A tryptophan just ahead of a cysteine-lysine-proline-cysteine motif marked this site on a TlpA disulfide reductase family protein from Dasania. Around it lay a largely nonpolar surface, made mostly of loops.

The target sequence was: MIIRLSLALLLAASLSACEQASNSAKTATANTDFSAYQGQWLFINYWASWCKPCIEEIPELNHFAQQQAGKAQVFAVNFDGLQGAALQQQAQKFAINYHVLEQDPAPSLNHAIPIALPTTYVYNPQGKLHKTLLGPQTIASLQAAMQ

The starting design, a 67-residue minibinder, was: DDEYFIDKFKDELPDDAEIEKREVYYDENGDGEAIVDVKYKDGSRKRYFLYYDKERDRITVDFTEDN

Folding the sequences together gives this model.
């Protein structure tokens, strides 16, 4: 009876590893492999701390990302190329609660690096560029981009 | 070269969008500012406020909608 309990504990440990992988900040490792989000909409939002309209739209993007969990994913790309602690500190300062990428996904997704900020590239569930949203967005305009 | 960042902004618009009016101004620091009125295919219009940062070669975009 005690030996059978020990085997059950070993199986539970393997399940815990899967949960931690899904719950960790593994978003950074997924920034170059968007195939993990197949079947979902991708919103690639370019921002910078000096871009006032970029900062003003963050609450709308947060709400949209939360509202659309499982159907769409939102990613922030910093134009200044910040990485590591500096990037995370700015993301926390401006309350970005969606995925924060350390690498520009433009080469992987085949969109141009935008000259205008904010710009949001919208990819459909098949991974094709669907729309480019120019300037600050709202929950309503973000929802409409999935039509 | 005051058309440079307007042309770059135009490239970000849908192909069937039309710039109806533009006013371009450079500030004391040599950065560009513009007001650009755009008409879309569905007849809607937006007034864009562009700020061109020459050092960064980037445009900050804001707008108001006109129904």
């Amino acid at each position: 009876m005690i030996i059978r309990l020990s085997l059950a504990l070993l199986l539970a440990a393997s399940l815990s590893a899967c949960e931690q992988a899904s719950n960790s900040a593994k978003t950074a490792t997924a920034n170059t492999d968007f195939s993990a989000y197949q079947g979902q909409w991708l919103f690639i939002n370019y921002w910078a701390s000096w871009c006032k309209p970029c900062i003003e739209e963050i609450p709308e993007l947060n709400h949209f990302a939360q509202q659309q969990a499982g159907k769409a994913q939102v990613f922030a790309v910093n134009f200044d190329g910040l990485q590591g602690a500096a990037l995370q500190q700015q993301a926390q300062k401006f309350a970005i609660n969606y995925h924060v990428l350390e690498q520009d996904p433009a080469p992987s997704l085949n969109h141009a690096i935008p000259i205008a900020l904010p710009t949001t590239y919208v990819y459909n569930p098949q991974g094709k560029l669907h729309k480019t949203l120019l300037g600050p967005q709202t929950i309503a305009s973000l929802q409409a981009a999935m039509q | 070269d005051d058309e440079y960042f307007i042309d770059k902004f135009k490239d970000e618009l849908p192909d069937d969008a039309e710039i109806e009016k533009r006013e371009v101004y450079y500030d004391e620091n040599g950065d560009g500012e513009a007001i650009v009125d755009v008409k879309y295919k569905d007849g809607s219009r937006k007034r864009y406020f562009l700020y061109y940062d020459k050092e960064r070669d980037r445009i900050t975009v804001d707008f108001t909608e006109d129904n």

All structures and binding changes here were computed predictions, not observations.

The binder's fourth strand ran along the site, its I59 and V61 making backbone hydrogen bonds with the target's I115 to L117 stretch. Its first helix rested against the target's I115 and L134. Each step mutated the baseline, meaning the best design so far.

Introduced into this binder, R to M at position 58 was a predicted improvement. The arginine, on the fourth strand, had lain against the target's W50, F79 and I115. Methionine kept those neighbors and also reached A116 and L117, suggesting that a flexible, uncharged chain suited this greasy patch. Nearby, the binder's T60 gained contact with target C51, while its V61 lost A116. This became the baseline.

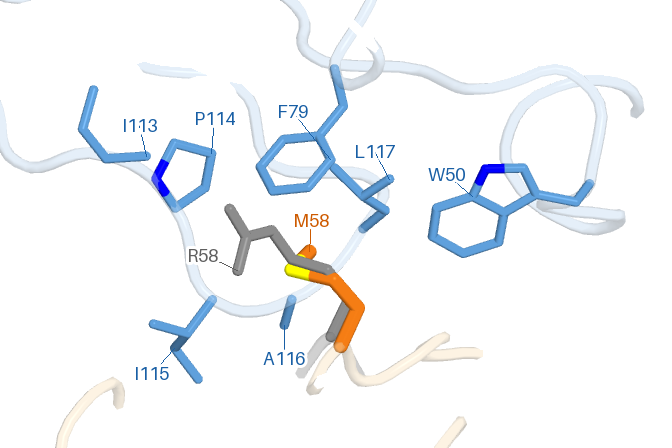
R to M at position 58, with the old side chain gray, the new one orange, and target residues including W50, F79 and L117 blue. The close-ups each come from a single predicted structure, whose polar contacts are dashed; the text counts only contacts that most of the models share.

With K to M at position 8, M to I at position 58 and I to V at position 59, the design was predicted to bind far less readily. Helix position 8 still touched target I115, and the backbone bonds at 59 survived, but both strand positions lost target A116. Shorter reach may have loosened the packing, although no mutation could be blamed individually. All were dropped.

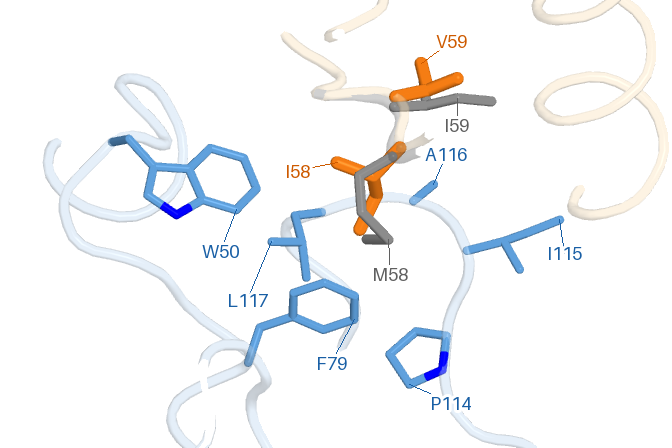
M to I at position 58 and I to V at position 59, near target W50, F79 and A116.

In the variant with R to F at position 56, the modelled interaction was greatly weakened. This loop arginine had leaned on target W50, whereas phenylalanine found no lasting partner, and the binder's T60 lost target C51. A positive charge can interact favorably with a tryptophan ring, which may explain the preference. Arginine stayed.

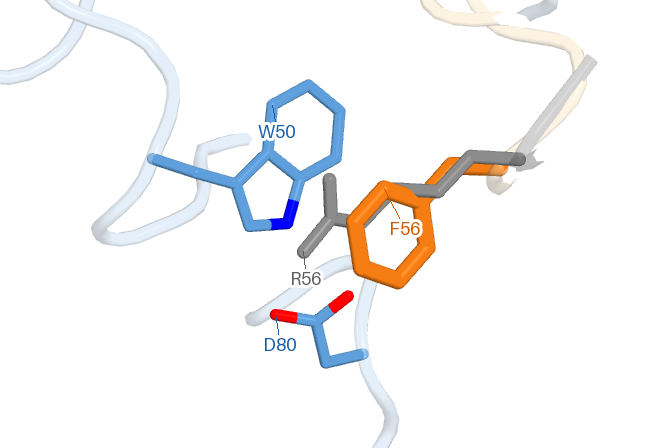
R to F at position 56, with target W50 and D80.

Changing T to V at position 60 pushed predicted binding upward. Threonine had touched the target's C51 and P53; valine touched only P53. Replacing a hydroxyl with a methyl plausibly suited the nonpolar proline ring. Elsewhere, the binder's E12 gained a hydrogen bond to the backbone of target I115, its D62 eased away from P53 and the like-charged E56, and its F63 lost G135, so the benefit may have been partly indirect. Valine was carried forward.

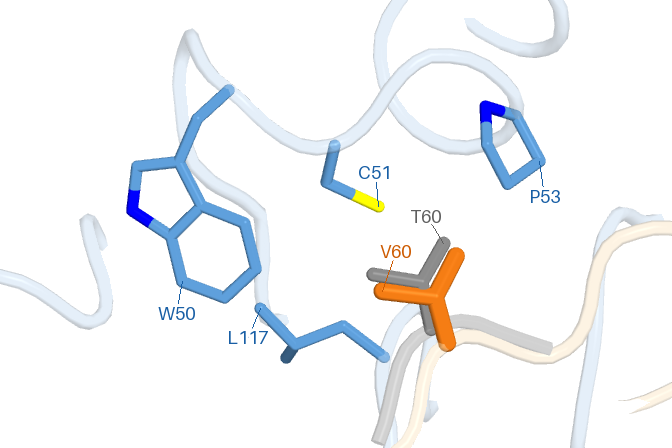
T to V at position 60, with target W50, C51, P53 and L117.

The variant with D to K at position 11 was expected to bind about as well as the baseline. The aspartate, on the first helix, had no stable target contact, and lysine only grazed target I115. The binder's F9 lost target L134 at no evident cost. The baseline stood.

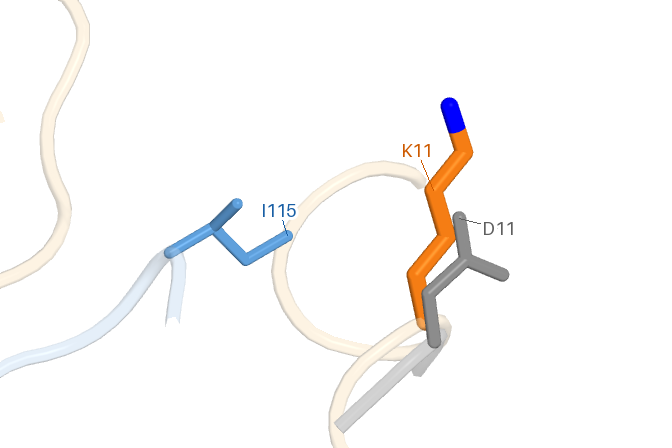
D to K at position 11, with target I115.

Introduced together, E to D at position 12, Y to V at position 48 and D to E at position 62 were a large predicted setback. The shorter acid at 12 still touched target I115 but lost both the hydrogen bond and its contact with L134. Valine at 48, on the third strand, gave up the tyrosine's contact with L134 too. Position 62 remained marginal. Uncovering that target leucine was a plausible cause, though the effects were not separated, and nothing was kept.

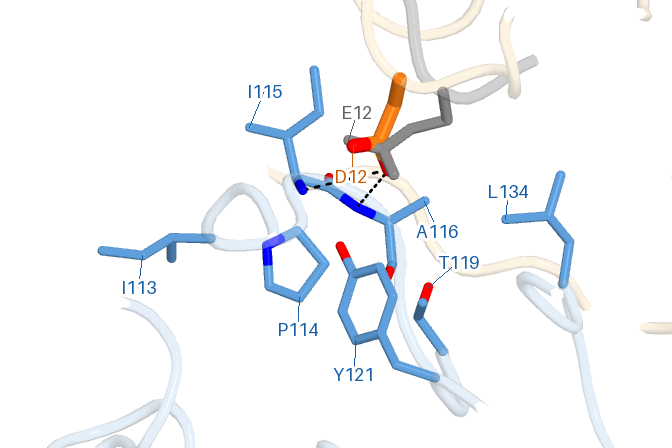
E to D at position 12, with target residues including I115 and L134.

With V to I at position 61, the design was predicted to bind much as before. Isoleucine retained the backbone bond to target L117 and the contact with G135, and its extra carbon brought A116 and L134 within reach. Meanwhile the binder's F9 lost L134, perhaps offsetting the new packing. The baseline did not change.

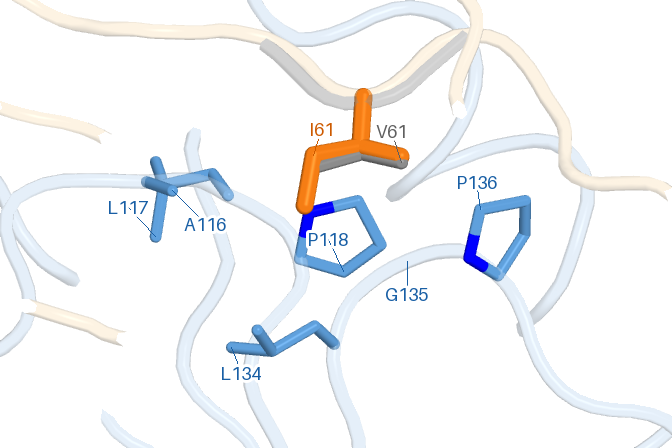
V to I at position 61, near target A116, L117, L134 and G135.

In the variant with Y to W at position 48, Y to E at position 51 and V to I at position 61, the computed interaction was strengthened. Tryptophan lay against target L134 as tyrosine had, binder position 51 stayed off the interface, and isoleucine again added target A116 and L134. The binder's F9 lost L134 and its E12 lost the hydrogen bond. Because isoleucine alone had been neutral, the gain presumably needed at least one of the other mutations, perhaps the broader ring over the leucine. All three entered the baseline.

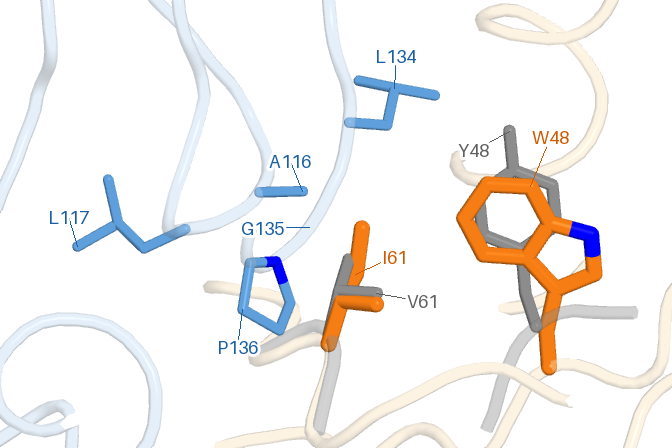
V to I at position 61 and Y to W at position 48, near target A116, L134 and G135.

Combining R to V at position 56, I to Y at position 61 and D to K at position 62 pushed predicted binding sharply downward. The binder could not be placed reliably on the target, leaving no new contacts to interpret. Removing the arginine beside target W50 and crowding position 61 were both possible causes. The variant was discarded.

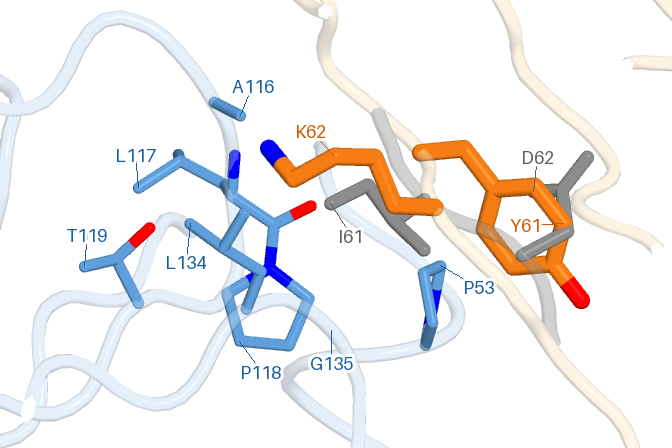
I to Y at position 61 and D to K at position 62, laid onto the earlier design's pose near target P53, L117 and L134.

The variant with F to L at position 9, R to Q at position 56 and I to W at position 61 was expected to bind far less tightly than the baseline. Leucine lost a faint contact with target I115, and glutamine only brushed W50. Tryptophan traded target G135 for P118, even hydrogen bonding to its backbone. The binder's E12 left I115, while its D62 settled against the target's P53 and P136, close to the negative E56. The new bond apparently could not compensate for the other changes, and the baseline was retained.

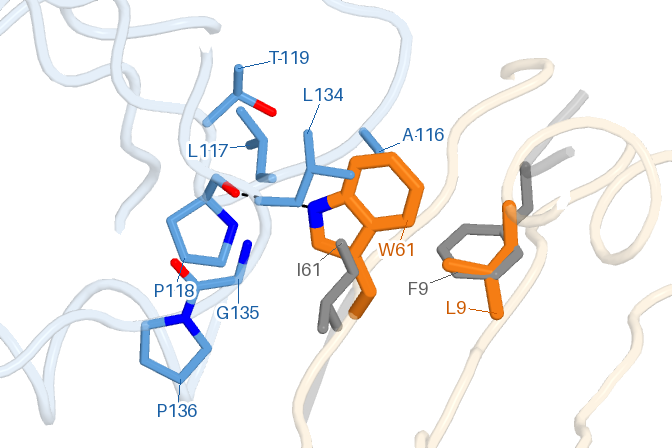
I to W at position 61 and F to L at position 9, near target A116, P118 and L134.

On its own, D to L at position 62 was a neutral change for predicted binding. Aspartate had skimmed the target's P53 and P136, while leucine sat more fully against P53. That end of the strand seemed to gain little from nonpolar packing, and aspartate remained.

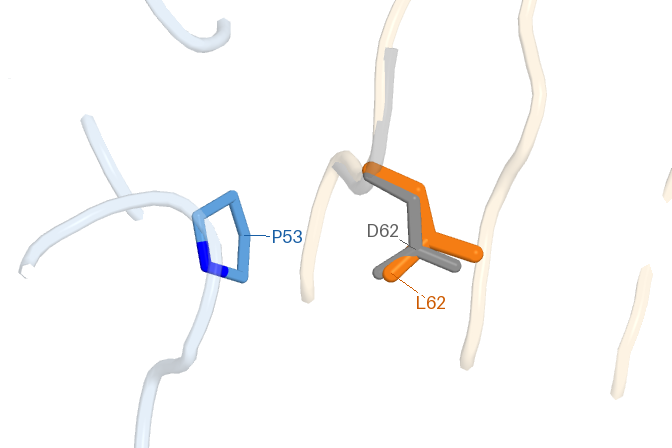
D to L at position 62, with target P53.

Carrying D to N at position 53, the design was modelled to bind as before. This third-strand residue went from no persistent contact to a glancing one with target W50. Its charge appeared unimportant, and the mutation was not kept.

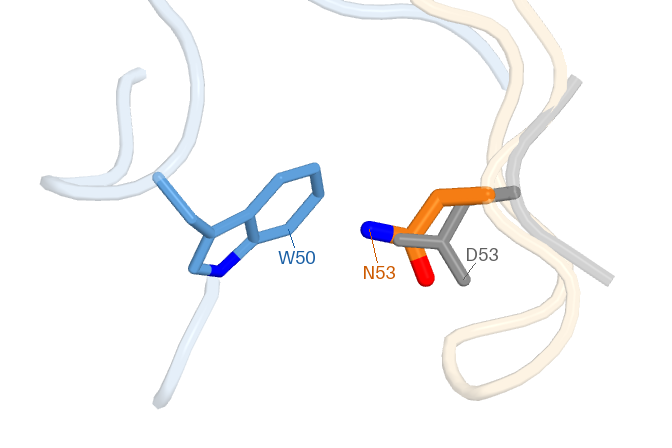
D to N at position 53, with target W50.

In the variant with K to A at position 54, the predicted interaction was preserved. Neither side chain at this loop position engaged the target, which probably explained the indifference. This step left the baseline unchanged.

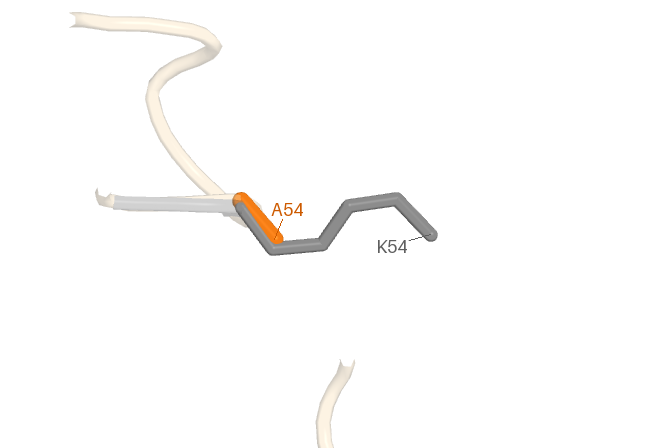
K to A at position 54, with no target residue close enough to draw.

Going from V to I at position 60 basically left predicted binding where it was. In this baseline, valine already touched the target's W50 and P53, and the larger isoleucine found nothing further. Valine stayed.

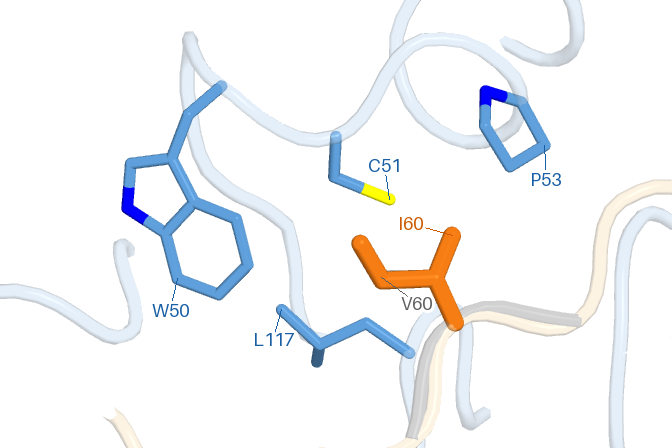
V to I at position 60, with target W50, C51, P53 and L117.

The variant with I to F at position 61 was expected to bind far less tightly than the baseline. Phenylalanine kept the target's A116, L134 and G135 and the backbone bond to L117, so the contacts did not explain the drop. A rigid ring may have fitted poorly here, consistent with the variants containing tyrosine and tryptophan. Isoleucine was retained.

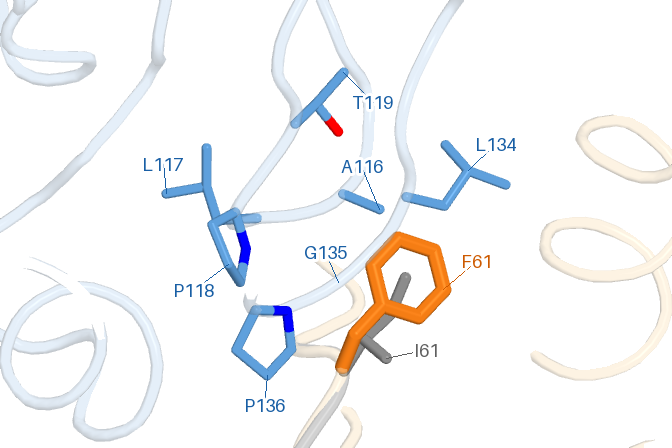
I to F at position 61, near target A116, L117, L134 and G135.

Introduced into the baseline, I to R at position 59 was a large setback for predicted binding. Arginine still touched target A116 and bonded to the L117 backbone, but the backbone bond to I115 disappeared. The binder shifted, and its I61 lost target L134. The long, charged side chain probably disturbed the strand pairing, and it was rejected.

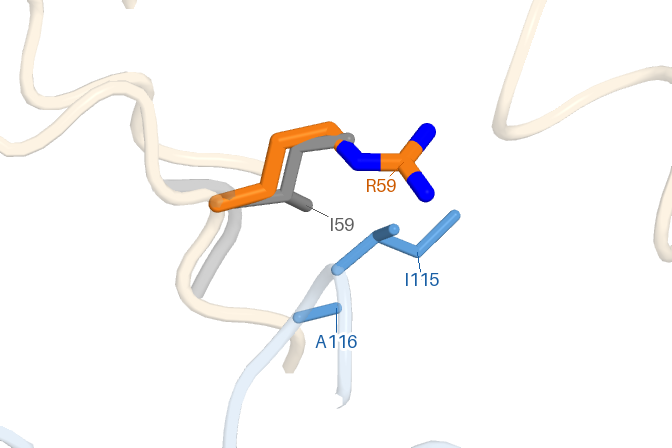
I to R at position 59, with target I115 and A116.

The best design overall carried Y to W at position 48, Y to E at position 51, R to M at position 58, T to V at position 60 and V to I at position 61. It was predicted to bind far better than the start, with a confidently modelled interface.

Its sequence was: DDEYFIDKFKDELPDDAEIEKREVYYDENGDGEAIVDVKYKDGSRKRWFLEYDKERDMIVIDFTEDN

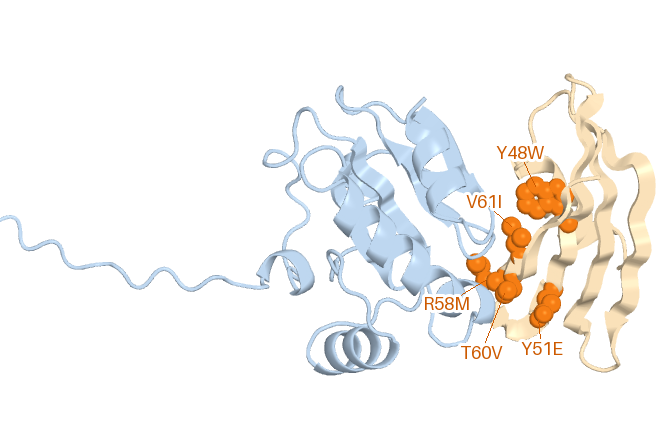
The final complex, with the target pale blue, the binder pale orange and side chains differing from the start as orange spheres.

The predictions favored a binder strand paired through positions 59 and 61 with the backbone of the target's I115 and L117, and lined with medium-sized nonpolar side chains. That meant methionine at 58 for the patch around target W50 and F79, isoleucine at 59 against A116, valine or isoleucine at 60 beside P53, and isoleucine or valine at 61 near G135. Around the strand, they favored arginine at 56 against target W50. Less directly, they supported a large aromatic at 48 over target L134, with the binder's K8 and E12 beside I115.

Binder positions 11, 53, 54 and 62 tolerated the single mutations tried. The predictions argued against replacing the arginine at 56, putting a long charged residue at 59 or an aromatic ring at 61, and, on the evidence of combined mutations only, shortening the side chains that reached the target's A116 and L134.